Student: A tryptophan stands out among the helices of this site on a DUF2285 domain-containing protein from Rhizobiaceae. The target is: MWLPQFDPATLIITQAPPGFTDCLDLQPGALPATNAINAGGLHVHLRDGEGFHRLWFPEGDAPLNAAILVPLDAHLAERLQSLQRWHRWLSEQAAGPPPRWQRFSPYRIHRFSLMLRAWDGVSTGVSRQEVASVLFNPALKKLRSLDWKNCPERRRLHRLLKTAQQLIKDGYRRLLKPDSE

The starting 70-residue minibinder is: MKLFLNQKPEEINMAILQLMLFYMYVKKSKDPELVESFEKFAEKFLESGESDVDVLQKELKEFFEKEEKK

Predicted complex (target, then binder):
């Protein structure tokens, strides 16, 4: 995932407020991490056999008296699901599989890749007809203008480009939610 | 010449998808020097055959930190 503040699968680890003196001590070196990456703080990736957990320590190190910061944003429900999975794992219970919104199927990867490839072509100045020929069917490149204007692939490309523009406008959030169709 | 339009769809994994999305953000910055630098970085990453999204995130952090120092 790209940025922790836009990724509800990432739990934000911070120092507990004053007066909370009996909170968990989360030392990253003691965690069974499969990967740790320092990118705008410390990012820890943990696997639990069925999925993964991501922790972000914004200050770059583990607090001795830890808390989880849950932003009250549009992803609150998803953040709570991620927290519940982490809590079950900490309690030596099976965390269960990641929620559907956290998993990217080959179908979703393909769909988003079409959107981004279409946008790249058009934004670079490639004609819509040529973009469609690359994405859908090479034979479209040879169509005459009138045949292209009546082609279903022209409307399909138009929809892809509209969705790609919304993805840019909404940022990363759209990649994390199921399509409503 | 196109970095992502011609990318083979069967080779696109989650790391490459994330790289493509960052490229969209870089292009919207309208900074031609940053775009050129990112395109070189992206071509190098694609040539590496790397598929681990966490490796990409580390390299993206390093790229943007280097560009900020210019």
């Amino acid at each position: 995932m790209w940025l922790p503040q836009f990724d509800p699968a990432t739990l934000i680890i911070t120092q507990a407020p004053p007066g909370f003196t009996d909170c968990l001590d989360l030392q990253p070196g003691a965690l069974p991490a499969t990967n740790a990456i320092n990118a705008g703080g410390l990012h820890v990736h943990l696997r639990d056999g069925e999925g993964f957990h991501r922790l972000w320590f914004p200050e770059g190190d583990a607090p001795l008296n830890a808390a989880i910061l849950v932003p009250l944003d549009a992803h609150l429900a998803e953040r709570l699901q991620s927290l519940q999975r982490w809590h079950r794992w900490l309690s030596e219970q099976a965390a269960g599989p990641p929620p559907r919104w956290q998993r990217f199927s080959p179908y979703r990867i393909h769909r988003f890749s079409l959107m981004l490839r279409a946008w790249d072509g058009v934004s670079t100045g490639v004609s819509r007809q040529e973009v469609a020929s690359v994405l859908f069917n090479p034979a479209l490149k040879k169509l005459r203008s009138l045949d292209w204007k009546n082609c279903p692939e022209r409307r399909r490309l138009h929809r892809l480009l509209k969705t790609a523009q919304q993805l840019i406008k909404d940022g990363y959030r759209r990649l994390l939610k199921p399509d409503s169709e | 010449m196109k970095l992502f339009l011609n990318q083979k769809p069967e080779e696109i994994n989650m790391a490459i998808l994330q790289l493509m999305l960052f490229y969209m953000y870089v292009k919207k910055s309208k900074d031609p020097e940053l775009v050129e630098s990112f395109e070189k970085f992206a071509e190098k990453f694609l040539e590496s055959g790397e598929s681990d999204v966490d490796v990409l995130q580390k390299e993206l952090k390093e790229f943007f930190e280097k560009e900020e120092k210019k």

How do they meet?

Tutor: The binder's first helix lies along target F112, L116 and that tryptophan, W119, while its opening loop runs past target R117 and D120. All structures and binding effects here come from computation, not measurement.

Student: Should F4D+L17Y+V53I in the binder be considered a predicted gain-of-binding variant?

Tutor: No, it loses heavily, with no reliable pose. Binder F4 rests on target D120, where aspartate might be repelled. L17 sits against target I109, F112 and S113, where tyrosine might be too large. V53 has no lasting contact. No single change can be blamed.

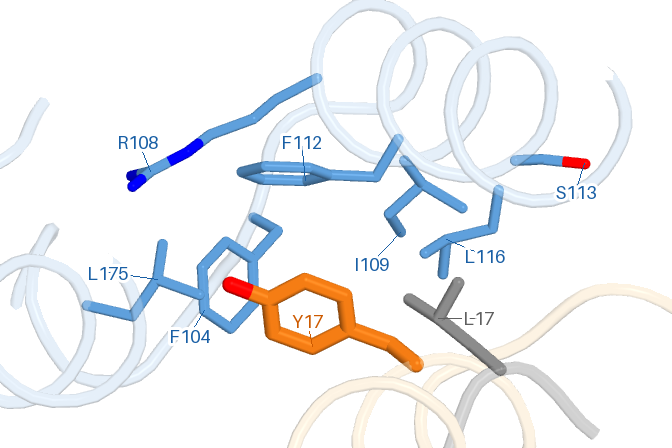
L17Y near target I109, F112 and S113, with the old side chain gray, the new one orange and target residues blue. Dashes in these pictures mark polar contacts in a single prediction; the description keeps to bonds found in a majority of the models.

Student: Assume Q18H+K27F were introduced. Is binding predicted to drop?

Tutor: Yes. H18 still touches target W2 but loses glutamine's hydrogen bond. F27 keeps contact with target W119 but gives up lysine's salt bridge to D120 and hydrogen bond to S123. Those polar losses may add up.

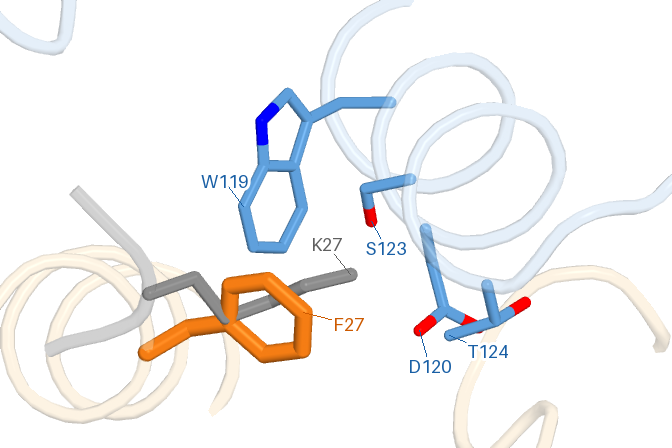
K27F beside target W119, D120 and S123.

Student: Is modelled binding worse or better with L21Q+K27S?

Tutor: Much worse, and the binder cannot be placed with confidence. Its L21 nestles among target L116, L167, Y172 and L175, greasy surroundings that probably suit glutamine poorly. Serine also shortens position 27, so the cause is not isolated.

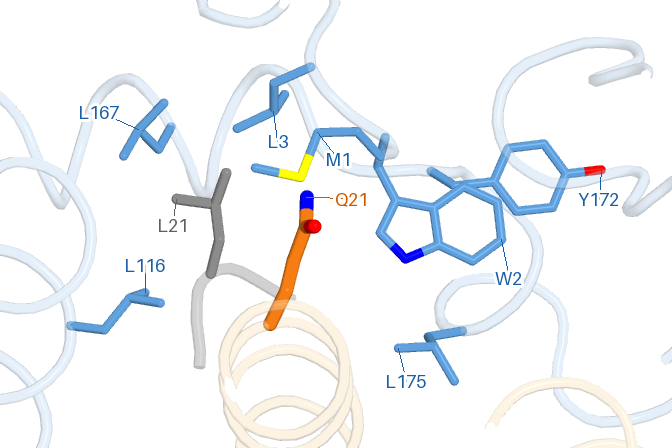
L21Q among target L116, L167, Y172 and L175.

Student: What consequence does M24R have for predicted binding?

Tutor: It becomes far weaker, with no dependable pose. Binder M24 lies against target L116, W119 and I168. Arginine probably brings a charge into a hydrophobic patch that cannot compensate for it.

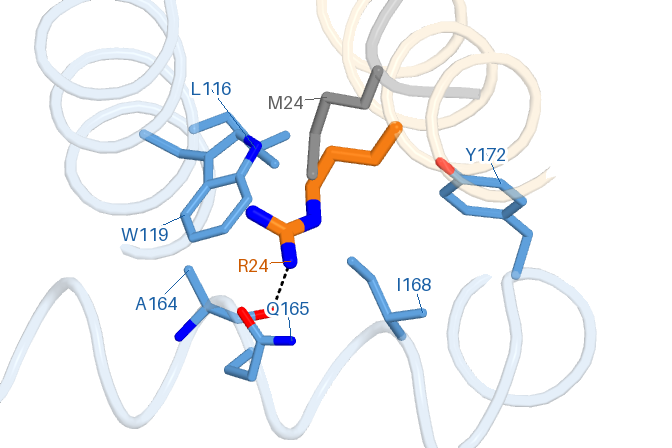
M24R near target L116, W119 and I168.

Student: Would ordering M14F+F22Y+K27N be expected to give me a better binder?

Tutor: Yes, the prediction is better, and this becomes the running best. The pose shifts. Binder F14 extends from target F104 to R100 and W101, with a backbone hydrogen bond to E78. Y22 newly reaches target L176. N27 retains only target W119, so the salt bridge is evidently dispensable here. Binder E10 and N13 also gain hydrogen bonds. The credit belongs to the set.

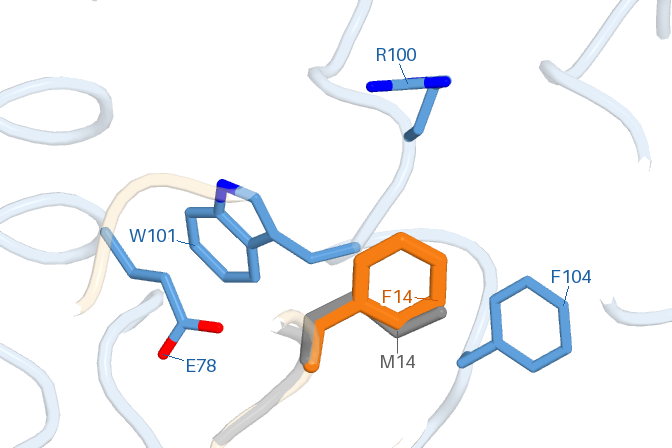
M14F with target E78, R100, W101 and F104, the old binder overlaid on the new pose.

Student: How is the computed thermodynamic favourability of binding affected by adding L5I?

Tutor: It goes down. Binder L5 lies against target G121, V126, V131, V134 and L135. Isoleucine keeps the backbone hydrogen bonds and leans onto R117, but loses V126, V131 and L135. Branching nearer the backbone seems to fill this pocket less well.

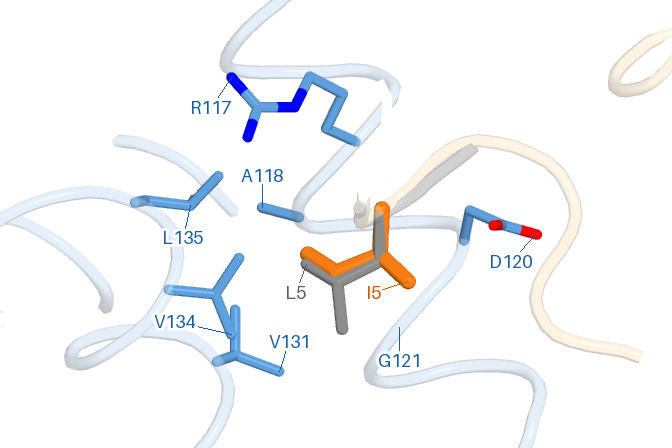
L5I among target R117, G121, V131, V134 and L135.

Student: Does L3A+L21E count as a predicted gain in binding?

Tutor: No, it is a large loss, without a trustworthy pose. Binder L3 bonds to target D120 through its backbone, which alanine could also do. The likelier culprit is glutamate's charge where L21 meets target L116, L175 and L176.

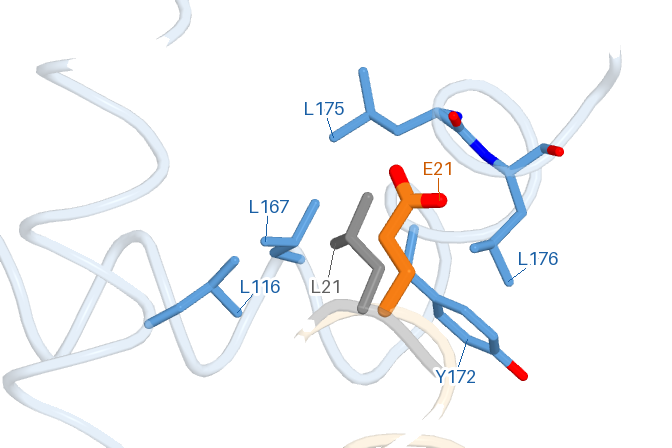
L21E near target L116, L175 and L176, the variant overlaid on the earlier pose.

Student: Suppose K28R were introduced. Is binding predicted to fall?

Tutor: No, it stays about level, and K28 remains. Arginine keeps contact with target I168 and Y172 but loses the hydrogen bond to I168's backbone. Either side chain leaves a positive charge near target R173.

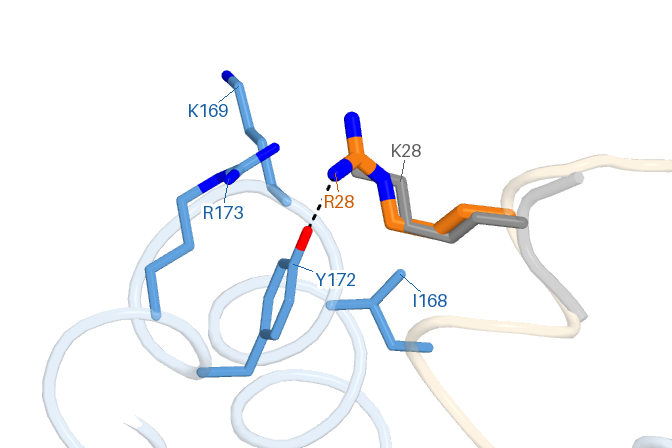
K28R beside target I168, Y172 and R173.

Student: Is predicted binding worse or better with N6H?

Tutor: Neither, so N6 stays. Asparagine only grazes target V134, while histidine settles against it, and binder K28 gains a hydrogen bond to target K169's backbone. These additions apparently count for little.

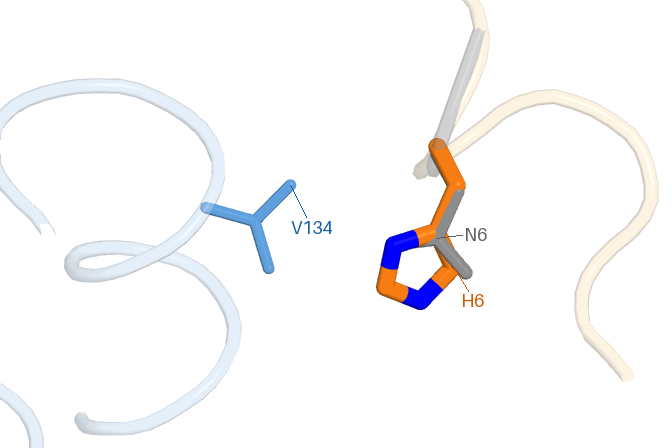
N6H next to target V134.

Student: What does K2R+E11T do to modelled binding?

Tutor: It is essentially unchanged, and neither is kept. Binder R2 makes fuller contact with target T124 and V126, while position 11 still just brushes target A74. Both positions seem peripheral.

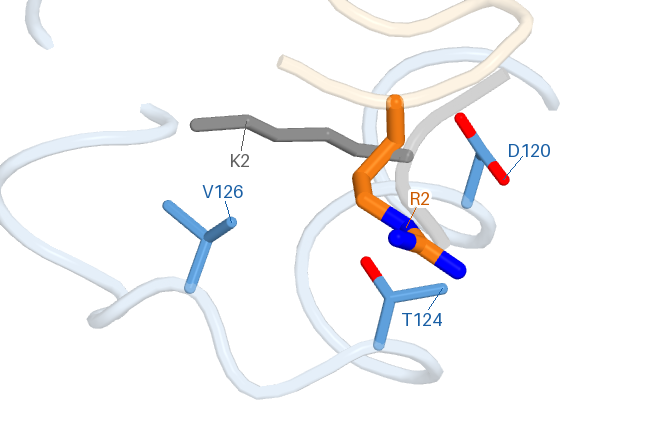
K2R near target D120, T124 and V126.

Student: Would M24L give me a better binder, by prediction?

Tutor: Yes, and it joins the running best. Leucine keeps target W119 and I168 and trades L116 for Y172. Binder L21 also gains target Y172, and L17 gains S113, though K28 stops packing against I168. A compact, branched hydrophobe may seat the helix more snugly.

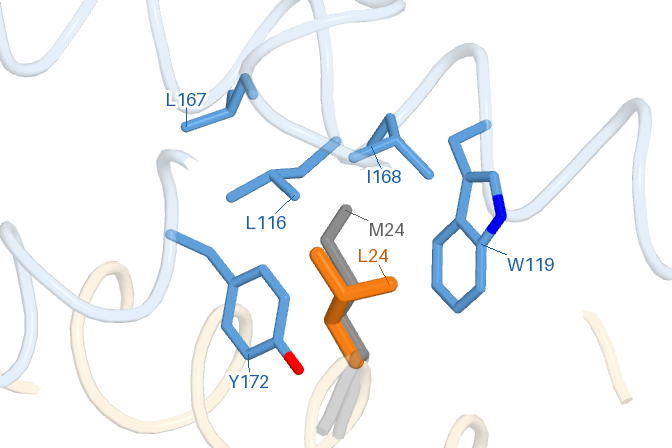
M24L among target L116, W119, I168 and Y172.

Student: How does E11R+F14L affect the computed favourability of binding?

Tutor: It goes up, and both carry forward. Binder R11 has no persistent contact, and L14 keeps only target F104, dropping R100, W101 and the bond to E78. Other contacts vanish too, so the contacts do not explain this gain. The aromatic ring at 14 is evidently not required.

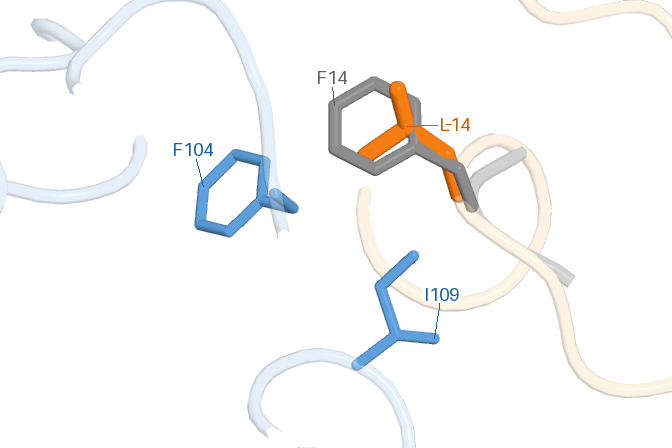
F14L beside target F104 and I109, the old binder overlaid on the new pose.

Student: Should I consider K2G+Q7E+M20D a gain in predicted binding?

Tutor: No, it loses greatly, and no convincing pose emerges. Binder M20 covers target S113 and L116, where a short, charged aspartate probably fits badly. But glycine could loosen the loop, and Q7, whose backbone bonds to target R117, changes too.

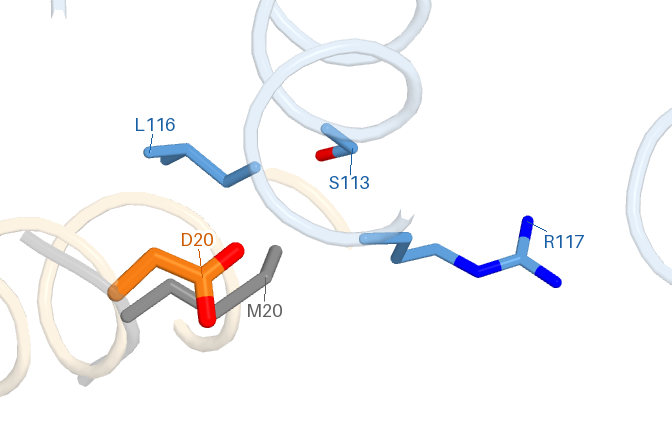
M20D near target S113, L116 and R117, the variant overlaid on the earlier pose.

Student: Assume L5F+Q18K+D54E were introduced. Is binding predicted to drop?

Tutor: Yes, sharply. Binder F5 keeps its backbone bonds and most pocket contacts, but loses target L135 and presses on D120, which binder F4 no longer packs against. K18 loses glutamine's faint contacts, and E54 reaches target H45. The ring may fit the pocket awkwardly, though these modest shifts hardly explain so large a fall.

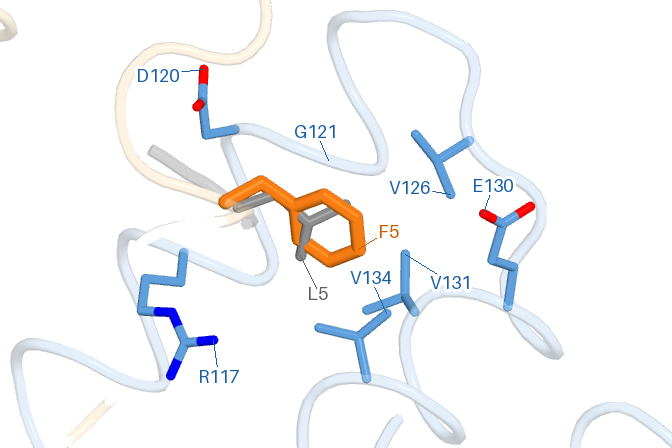
L5F among target D120, G121, V126, V131 and V134.

Student: Is modelled binding worse or better with N6F+Q18F+K28S?

Tutor: Far worse, with the placement uncertain. Binder N6 only skims target V134, and Q18 skims F104, L175 and L176, so two rings might crowd those edges. Serine is probably too short to reproduce K28's bond to target I168 and its contact with Y172. Any of these could contribute.

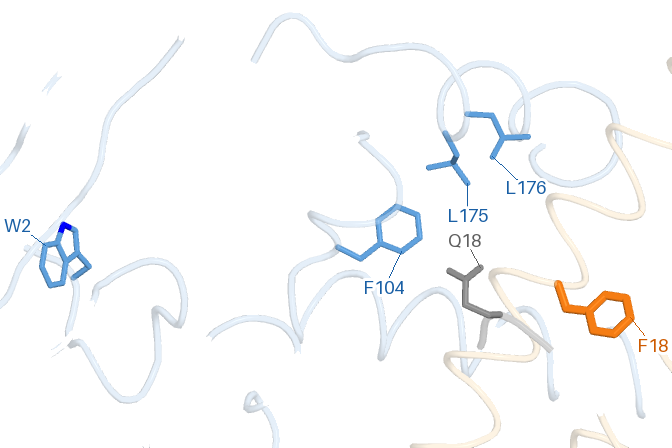
Q18F near target F104, L175 and L176.

Student: What consequence does L3Y+F4H+Y22I have for predicted binding?

Tutor: It becomes much weaker, with no credible pose. Binder L3 and F4 make backbone bonds to target D120, and F4 also to R117. New side chains might disturb that loop's shape, while isoleucine removes the ring resting on target L176. Their effects cannot be separated.

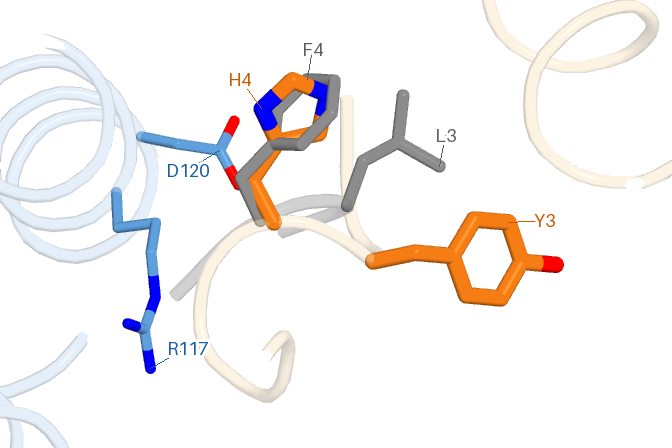
F4H+L3Y beside target R117 and D120.

Student: Which design is best overall?

Tutor: The one carrying E11R+M14L+F22Y+M24L+K27N, predicted to bind far better than the start, with a confidently modelled interface. Its sequence is: MKLFLNQKPERINLAILQLMLYYLYVNKSKDPELVESFEKFAEKFLESGESDVDVLQKELKEFFEKEEKK

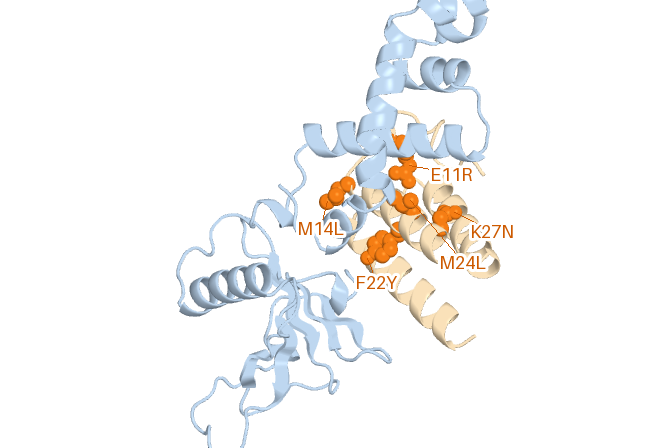
The final complex, target pale blue and binder pale orange, with side chains that differ from the start as orange spheres.

Student: What does this target want from a binder?

Tutor: The predictions favor a loop and a helix working together. In the loop, the backbone of binder positions 3, 4, 5 and 7 hydrogen-bonds to target R117 and D120, and L5 fills the pocket formed by target V126, V131, V134 and L135. Leucine is preferred there to isoleucine, and possibly to phenylalanine.

On the helix, they favor a hydrophobic face: binder L14 and L17 toward target F104, I109 and F112, M20 and L21 over L116, and L24 against W119, I168 and Y172. Leucine over methionine at 24 is the one gain tied to a single change. Binder Y22 and Y25 rest on target L176, and position 28 accepts lysine or arginine.

They disfavor arginine at binder position 24 and, judging from combined changes, polar or charged side chains at 20 and 21. Extra contact at edge positions 2 and 6 brings no predicted benefit, so the fit of the hydrophobic face seems to matter more than touching more of the target.